# Fitting an antibody to a TIGR02647 family protein

The surface this antibody Fv covers is a patchwork of helices and loops on a TIGR02647 family protein from Pseudomonadota, where a leucine and a tyrosine lie among polar and charged side chains.

Target: MPYTQELIEEMNLLARYDLSNSLAGLKVHHDATQEVLAGIKRLHEKGLISQVDGGYLTGLGRDAAEHAQVLLTILNPTA

Starting antibody: VH: EVTLKESGPALVKPTQTLTLTCTFSGFSSSKDGGVVGWIRQPPGKALEWLANIYRNDYKKYNPSLKNRLTISKDTSKNQVVLTMTNMDPVDTATYYCARLEGTYFDVWGQGTMVTVSS VL: DIQMTQSPSSLSASVGDRVTITCLASEDIGIHLAWYQQKPGKAPKLLIYAADNLESGVPSRFSGSGSGTDYTLTISSLQPEDFATYYCQQDMHSAITFGGGTKVEIK

Here is the predicted structure of the unmutated complex.
């Protein structure tokens, strides 16, 4: 299985970024699930986001988020 | 203290392959978000980004040079290696390695001048 | 690729002058812009990151501003050590690109 649960959590977090607003960031609150808290930390450790609890996408982070959101758009039913 | 230093040949002939090594200290390429990039600067001209290698071994290349570039790392030696094939006199430049912090290069090596001529 | 256009390409100024350098991005790069100073024979040195944040150890006479596509580096009172070439750089997505540089010379 190419998609581990940890990778799914990371892709879900990347999908939450508003790519249409270059000034928008993300912040994950302390009361989120352990999976979300660990996922956002892993994104920071990989150099995809600016802060350990979210912040702005880096250049690599934006590349990854664009691919994740495009994939979700293609796979999801029409709204 | 974070330092980076470039090493490699000062002179290569056209069509040869250039191999440059960046040796760094004060951070880990496998921990602490240590991303290393390569940038070059032809004499009297602007800076041009070449490639980055990220801590999870993901690689990103300048699209205009992608077919000529290979970047790799040896975490045990604190080294990043850039290989550029089919060198031409227009590739004469100072080559820098630098640490990418988020979206900017916060620490640079001193650079190494590479001349490509017959 | 995102093109970065710097202006002017060169300028002459006197010690004490206020100097303004502009950088235009061909598309929105948000806050993902950095400014570098480079003296002859030396590596670039980071001055400003994330459009307006001063790097540690950089004098307060340097400031950055802008968002979207238009960015400015300002030196409020030029000093002898500030005669150098200045570059902007983006890493919003795709290739990292630099501006063409602005050479600041003694008048």
């Amino acid at each position: 299985m190419p998609y581990t649960q940890e990778l799914i959590e990371e892709m879900n977090l990347l999908a939450r970024y508003d790519l249409s607003n270059s000034l928008a960031g993300l912040k994950v609150h302390h009361d989120a699930t352990q999976e979300v808290l660990a996922g956002i930390k892993r994104l920071h450790e990989k150099g995809l986001i600016s802060q350990v609890d979210g912040g702005y996408l880096t250049g690599l982070g934006r590349d990854a988020a664009e691919h994740a959101q495009v994939l979700l758009t293609i796979l999801n039913p029409t709204a | 203290e974070v330092t980076l230093k470039e090493s490699g040949p000062a002179l290569v002939k056209p069509t040869q392959t250039l191999t440059l090594t960046c040796t760094f200290s004060g951070f880990s390429s496998s921990k602490d978000g240590g991303v290393v990039g390569w940038i070059r600067q032809p004499p009297g001209k602007a800076l041009e980004w070449l490639a980055n290698i990220y801590r999870n071994d993901y690689k990103k290349y300048n699209p205009s040079l992608k077919n000529r570039l290979t970047i790799s790392k040896d975490t045990s030696k604190n080294q990043v290696v850039l290989t550029m094939t089919n060198m031409d006199p227009v590739d004469t430049a100072t080559y820098y390695c630098a640490r990418l912090e988020g979206t900017y290069f916060d620490v640079w090596g001193q650079g190494t001048m590479v001349t490509v001529s017959s | 690729d995102i093109q970065m256009t710097q202006s002017p390409s060169s300028l002459s100024a006197s010690v004490g002058d206020r100097v303004t350098i502009t950088c235009l991005a061909s598309e929105d790069i948000g806050i993902h812009l950095a400014w570098y100073q480079q003296k002859p024979g030396k590596a670039p040195k980071l001055l400003i990151y994330a459009a307006d944040n001063l790097e540690s150890g950089v004098p307060s006479r340097f400031s950055g501003s802008g968002s979207g596509t238009d960015y400015t580096l300002t030196i409020s009172s030029l000093q002898p050590e500030d005669f150098a070439t200045y570059y902007c750089q983006q890493d919003m997505h795709s290739a990292i690109t630099f501006g063409g540089g602005t050479k600041v010379e003694i008048k």

Every structure and outcome here is computed, not measured. HC and LC mark the antibody's heavy and light chains, each numbered sequentially; residues without a chain label belong to the target. Each mutant is built on and compared with the template, the best design so far.

## 1. HC R55→W + HC Y58→F

Problem: In CDR-H2, HC R55 lies against E45 and hydrogen-bonds to its backbone, while HC Y58 rests on L60. What do tryptophan and phenylalanine do here?

Solution: Predicted affinity decreases, and no reliable pose emerges. Losing arginine's charge beside a glutamate may matter, though either substitution could be responsible.

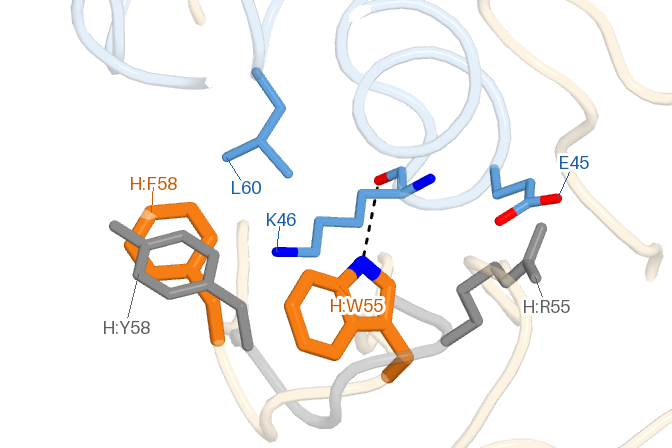
HC R55→W + HC Y58→F near E45, K46 and L60, with old side chains gray, new ones orange and target residues blue. Dashes in these pictures mark polar contacts in a single prediction; the text goes by what most predictions agree on, which may be fewer bonds.

## 2. HC K31→T + LC M92→V

Problem: HC K31 in CDR-H1 has no stable contact, and LC M92 in CDR-L3 leans on S22 and R62. How do shorter, branched residues fare?

Solution: The modelled interface deteriorates, leaving the antibody's placement uncertain. Valine may be too short to cover methionine's patch.

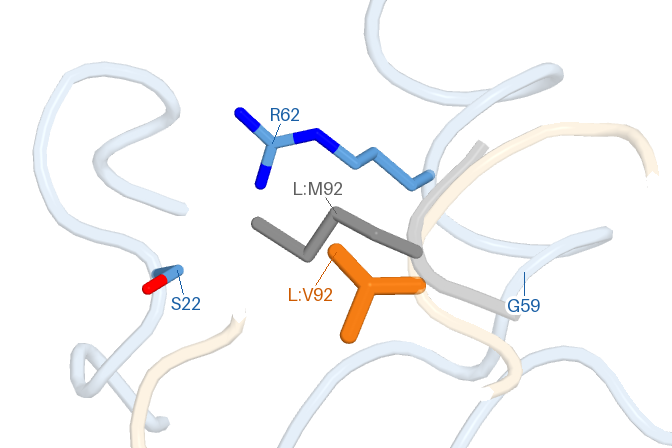
LC M92→V beside S22, G59 and R62.

## 3. HC G33→Y + HC R55→F

Problem: HC G33 in CDR-H1 grazes E45, the hydrogen-bond partner of HC R55. What if both become aromatic?

Solution: Predicted affinity decreases, with no convincing pose. Phenylalanine cannot donate arginine's hydrogen bond, and tyrosine might crowd the loop.

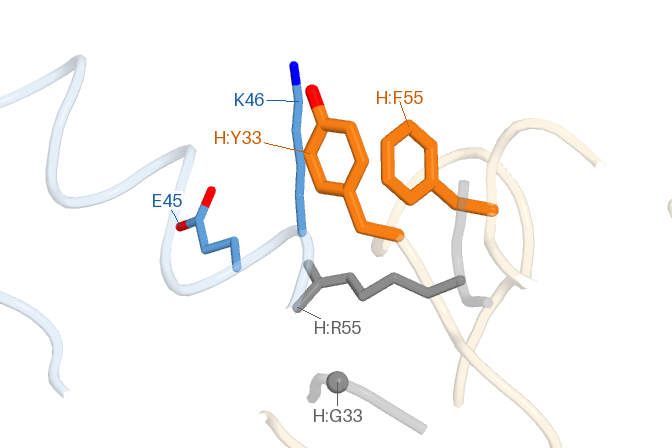
HC G33→Y + HC R55→F near E45 and K46.

## 4. HC Y58→F + HC G102→N

Problem: HC Y58 contacts L60, and HC G102 in CDR-H3 just reaches T58. What follows from removing a hydroxyl and adding an amide?

Solution: The modelled interface improves, making this the template. HC F58 still meets L60, and HC N102 settles against S50. That added contact plausibly helps, but the two substitutions cannot be separated.

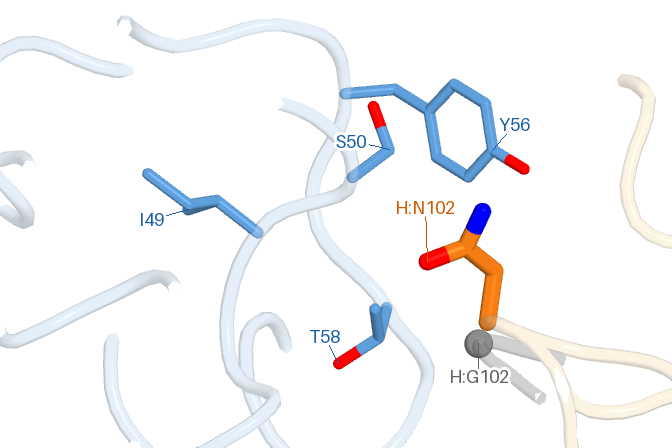
HC G102→N among I49, S50, Y56 and T58.

## 5. HC R55→L + HC F58→Y

Problem: HC R55 now hydrogen-bonds to the H44 backbone, and HC F58 sits on L60. How does leucine work alongside a restored tyrosine?

Solution: Predicted affinity decreases sharply, and the pose is unresolved. Leucine's inability to make a side-chain hydrogen bond is one likely factor.

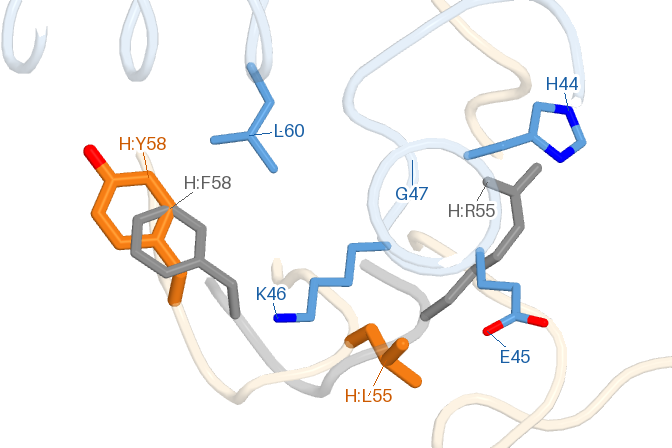
HC R55→L + HC F58→Y near H44, E45 and L60.

## 6. LC I31→M + LC D91→S

Problem: LC I31 in CDR-L1 presses against Y56, while LC D91 in CDR-L3 brushes G59. Do methionine and serine suit these spots?

Solution: The modelled interface deteriorates badly. No dependable pose shows why, though flexible methionine may support the tyrosine ring less well than isoleucine.

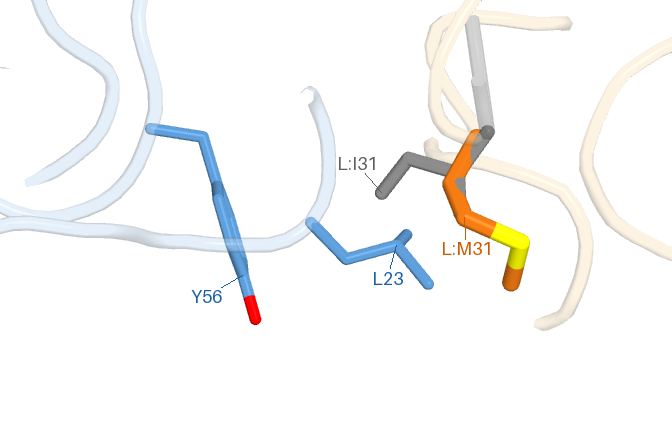
LC I31→M beside L23 and Y56.

## 7. HC K31→S + HC R55→Y

Problem: HC K31 skims E45, and HC R55 bonds to the H44 backbone. Can hydroxyl-bearing residues replace two positive charges?

Solution: There is a large decrease in predicted affinity, and placement becomes unreliable. The area around acidic E45 may prefer positive partners.

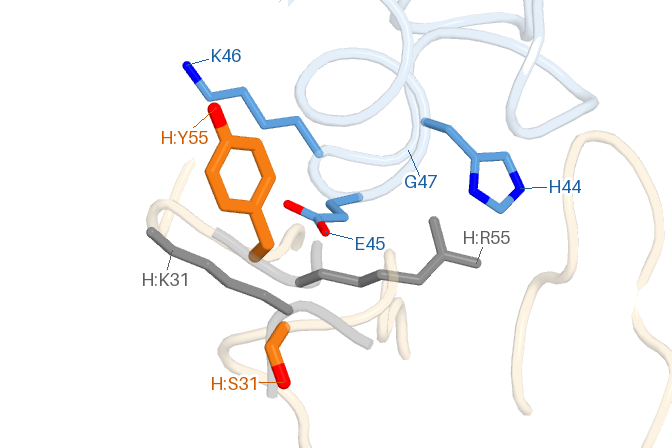
HC K31→S + HC R55→Y near H44, E45 and K46.

## 8. HC R55→K + LC G30→H

Problem: HC R55 reaches the H44 backbone, while LC G30 in CDR-L1 lightly touches S22 and L23. What if the charge stays and the glycine grows?

Solution: Predicted affinity decreases steeply, without a trustworthy pose. Lysine may lack arginine's reach and bonding geometry, or histidine may not fit.

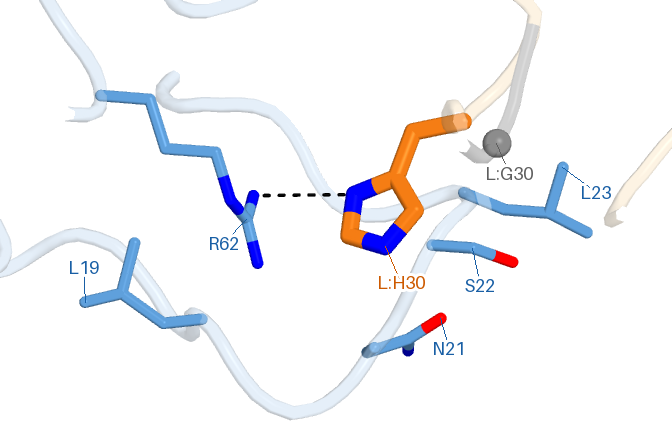
LC G30→H near S22, L23 and R62.

## 9. HC Y54→W + LC M92→F

Problem: HC Y54 in CDR-H2 rests on L60, and LC M92 on S22 and R62. What does extra aromatic bulk do?

Solution: Predicted affinity increases, and both substitutions join the template. Each new ring keeps the same partners, although the LC S94 backbone loses a hydrogen bond to D63. Broader, flat surfaces probably pack better at one or both sites.

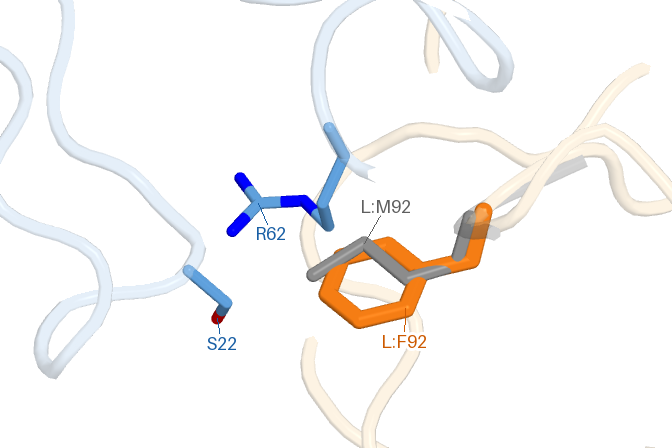
LC M92→F beside S22 and R62.

## 10. HC N56→T

Problem: HC N56 in CDR-H2 makes only glancing contact with K46. How does threonine compare?

Solution: The modelled interface improves, and threonine is carried forward. It fits against K46, perhaps because its methyl group suits the hydrocarbon part of that lysine.

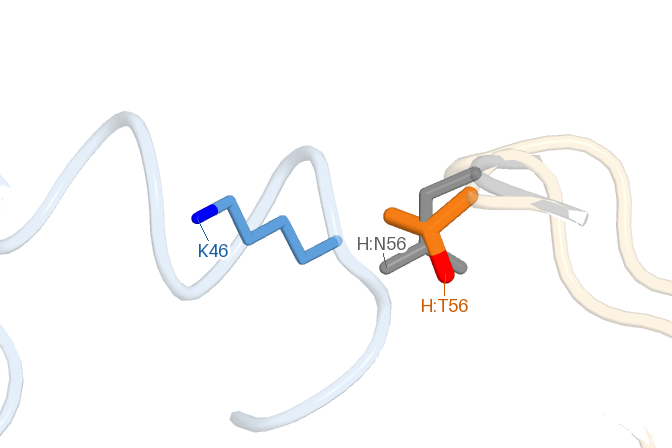
HC N56→T beside K46.

## 11. LC D28→E + LC D91→R

Problem: LC D28 in CDR-L1 hydrogen-bonds to S22, and LC D91 grazes G59. What happens when one acid lengthens and the other turns basic?

Solution: The modelled interface deteriorates severely, with no clear docking position. Glutamate may misalign the hydrogen bond, or arginine may disturb a site suited to a compact acid.

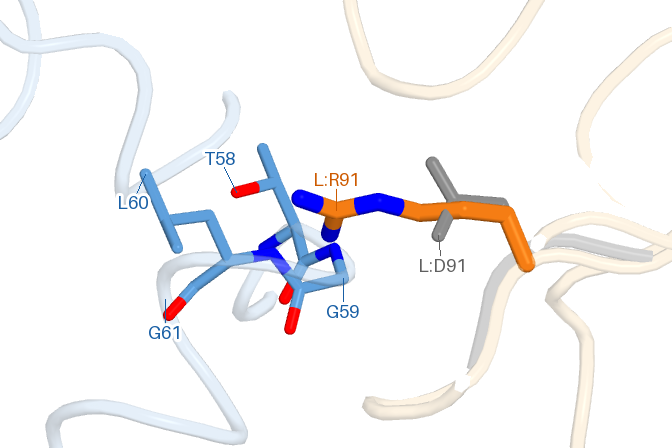
LC D91→R near T58, G59 and L60, with the mutant overlaid on the template's pose.

## 12. LC H32→I

Problem: LC H32 in CDR-L1 lies against Y56 and hydrogen-bonds to the L57 backbone. Can an aliphatic residue take its place?

Solution: Predicted affinity decreases greatly. Isoleucine scarcely reaches either partner, and LC S94 loses its contacts with G59, L60 and D63, although LC D91 gains a backbone hydrogen bond with G59. Histidine's flat, polar ring probably helps seat the light chain.

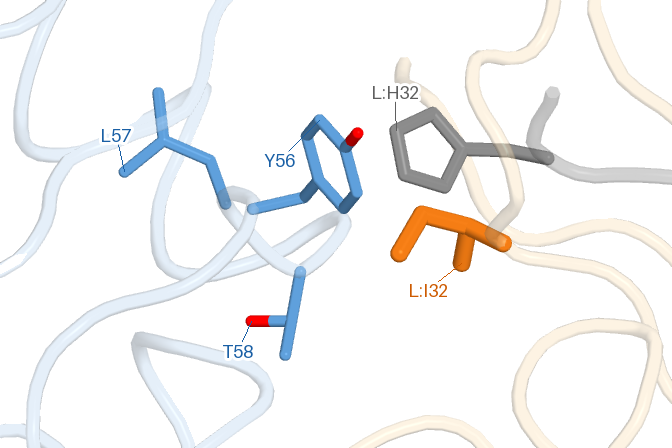
LC H32→I near Y56, L57 and T58.

## 13. LC A50→T + LC A95→V

Problem: LC A50 in CDR-L2 brushes Y56, while LC A95 in CDR-L3 has no lasting contact. What comes of enlarging both?

Solution: An increase in predicted affinity makes this the template. LC T50 nestles against Y56, LC V95 still lacks a steady partner, and LC H32 loses its hydrogen bond to L57. Added packing on Y56 may outweigh that loss, though valine could contribute indirectly.

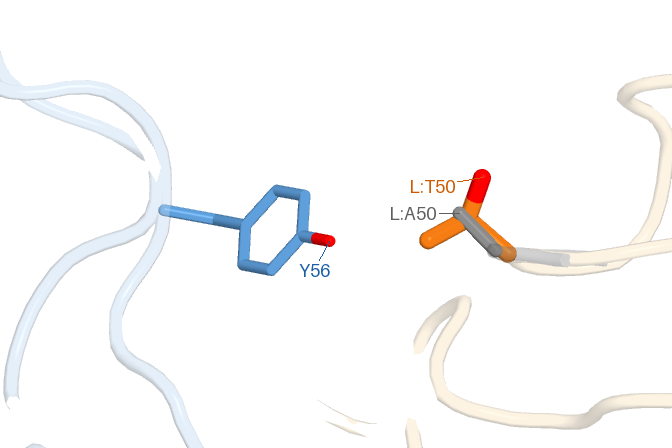
LC A50→T beside Y56.

## 14. HC T103→V + HC Y104→L

Problem: In CDR-H3, HC T103 sits against T58, and HC Y104 skims Y56. How do purely hydrocarbon replacements behave?

Solution: The modelled interface deteriorates markedly. Valine only grazes T58 and G59, and leucine makes no steady contact. New contacts form with E45 and D63, but HC K60 loses its salt bridge to D63, and HC N102 leaves S50 and Y56. The altered loop may shift how the antibody sits.

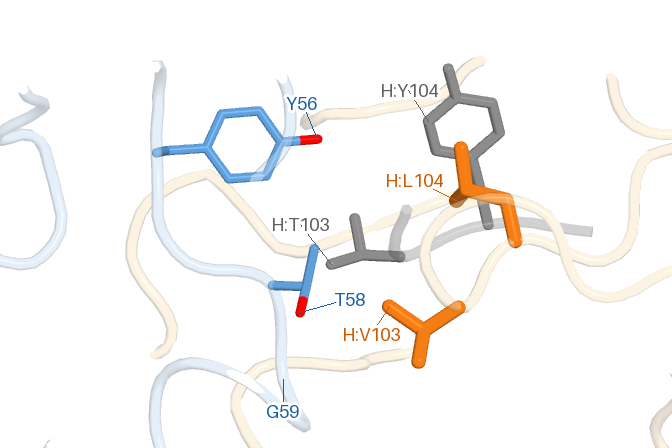
HC T103→V + HC Y104→L near Y56, T58 and G59.

## 15. HC T103→D

Problem: HC T103 offers T58 a small, neutral side chain. What does a negative charge change?

Solution: Predicted affinity decreases. Aspartate keeps the T58 contact and hydrogen-bonds to the G59 backbone, while HC N102 bonds to the S50 backbone. However, HC N102 loses its packing on Y56 and T58, and LC H93 its hydrogen bond to E66. The new bonds may not repay those losses and the cost of partly burying a charge.

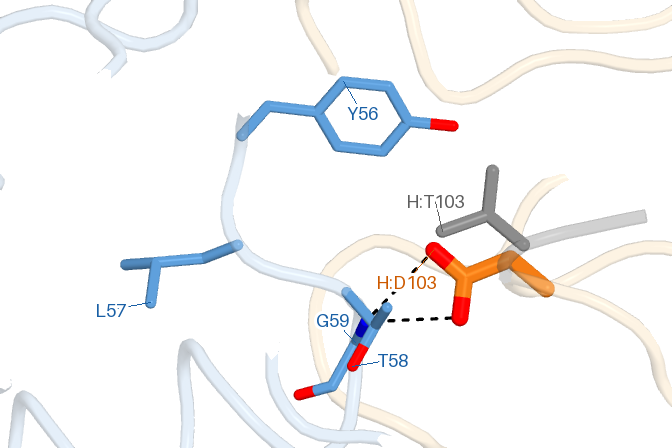
HC T103→D near Y56, T58 and G59.

## What this target wants

The best design is mutant 13, whose predicted affinity is far above that of the start. It carries HC Y54→W + HC N56→T + HC Y58→F + HC G102→N + LC A50→T + LC M92→F + LC A95→V.

Final antibody: VH: EVTLKESGPALVKPTQTLTLTCTFSGFSSSKDGGVVGWIRQPPGKALEWLANIWRTDFKKYNPSLKNRLTISKDTSKNQVVLTMTNMDPVDTATYYCARLENTYFDVWGQGTMVTVSS VL: DIQMTQSPSSLSASVGDRVTITCLASEDIGIHLAWYQQKPGKAPKLLIYTADNLESGVPSRFSGSGSGTDYTLTISSLQPEDFATYYCQQDFHSVITFGGGTKVEIK

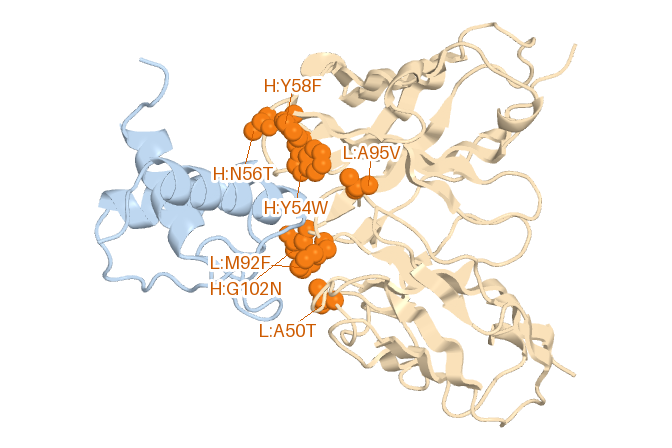
The final complex, with the target pale blue, the antibody pale orange and side chains that differ from the start as orange spheres.

The predictions favor aromatic rings on two patches: HC W54 and HC F58 over L60, and LC F92 against S22 and R62. They also favor surrounding Y56 with LC I31, LC H32, LC T50 and HC N102. Small, neutral, polar residues suit other close contacts, with HC T56 on K46, HC N102 on S50 and HC T103 on T58.

Polar anchors complete the modelled interface. HC R55 and HC K60 form salt bridges with E45 and D63, while LC D28, LC H93 and LC S94 hydrogen-bond to S22, E66 and D63, respectively.

Single substitutions argue against isoleucine in place of LC H32 and aspartate in place of HC T103. Every mutant replacing HC R55 or LC D91 also decreases predicted affinity, so both look worth keeping, although neither is ever changed alone.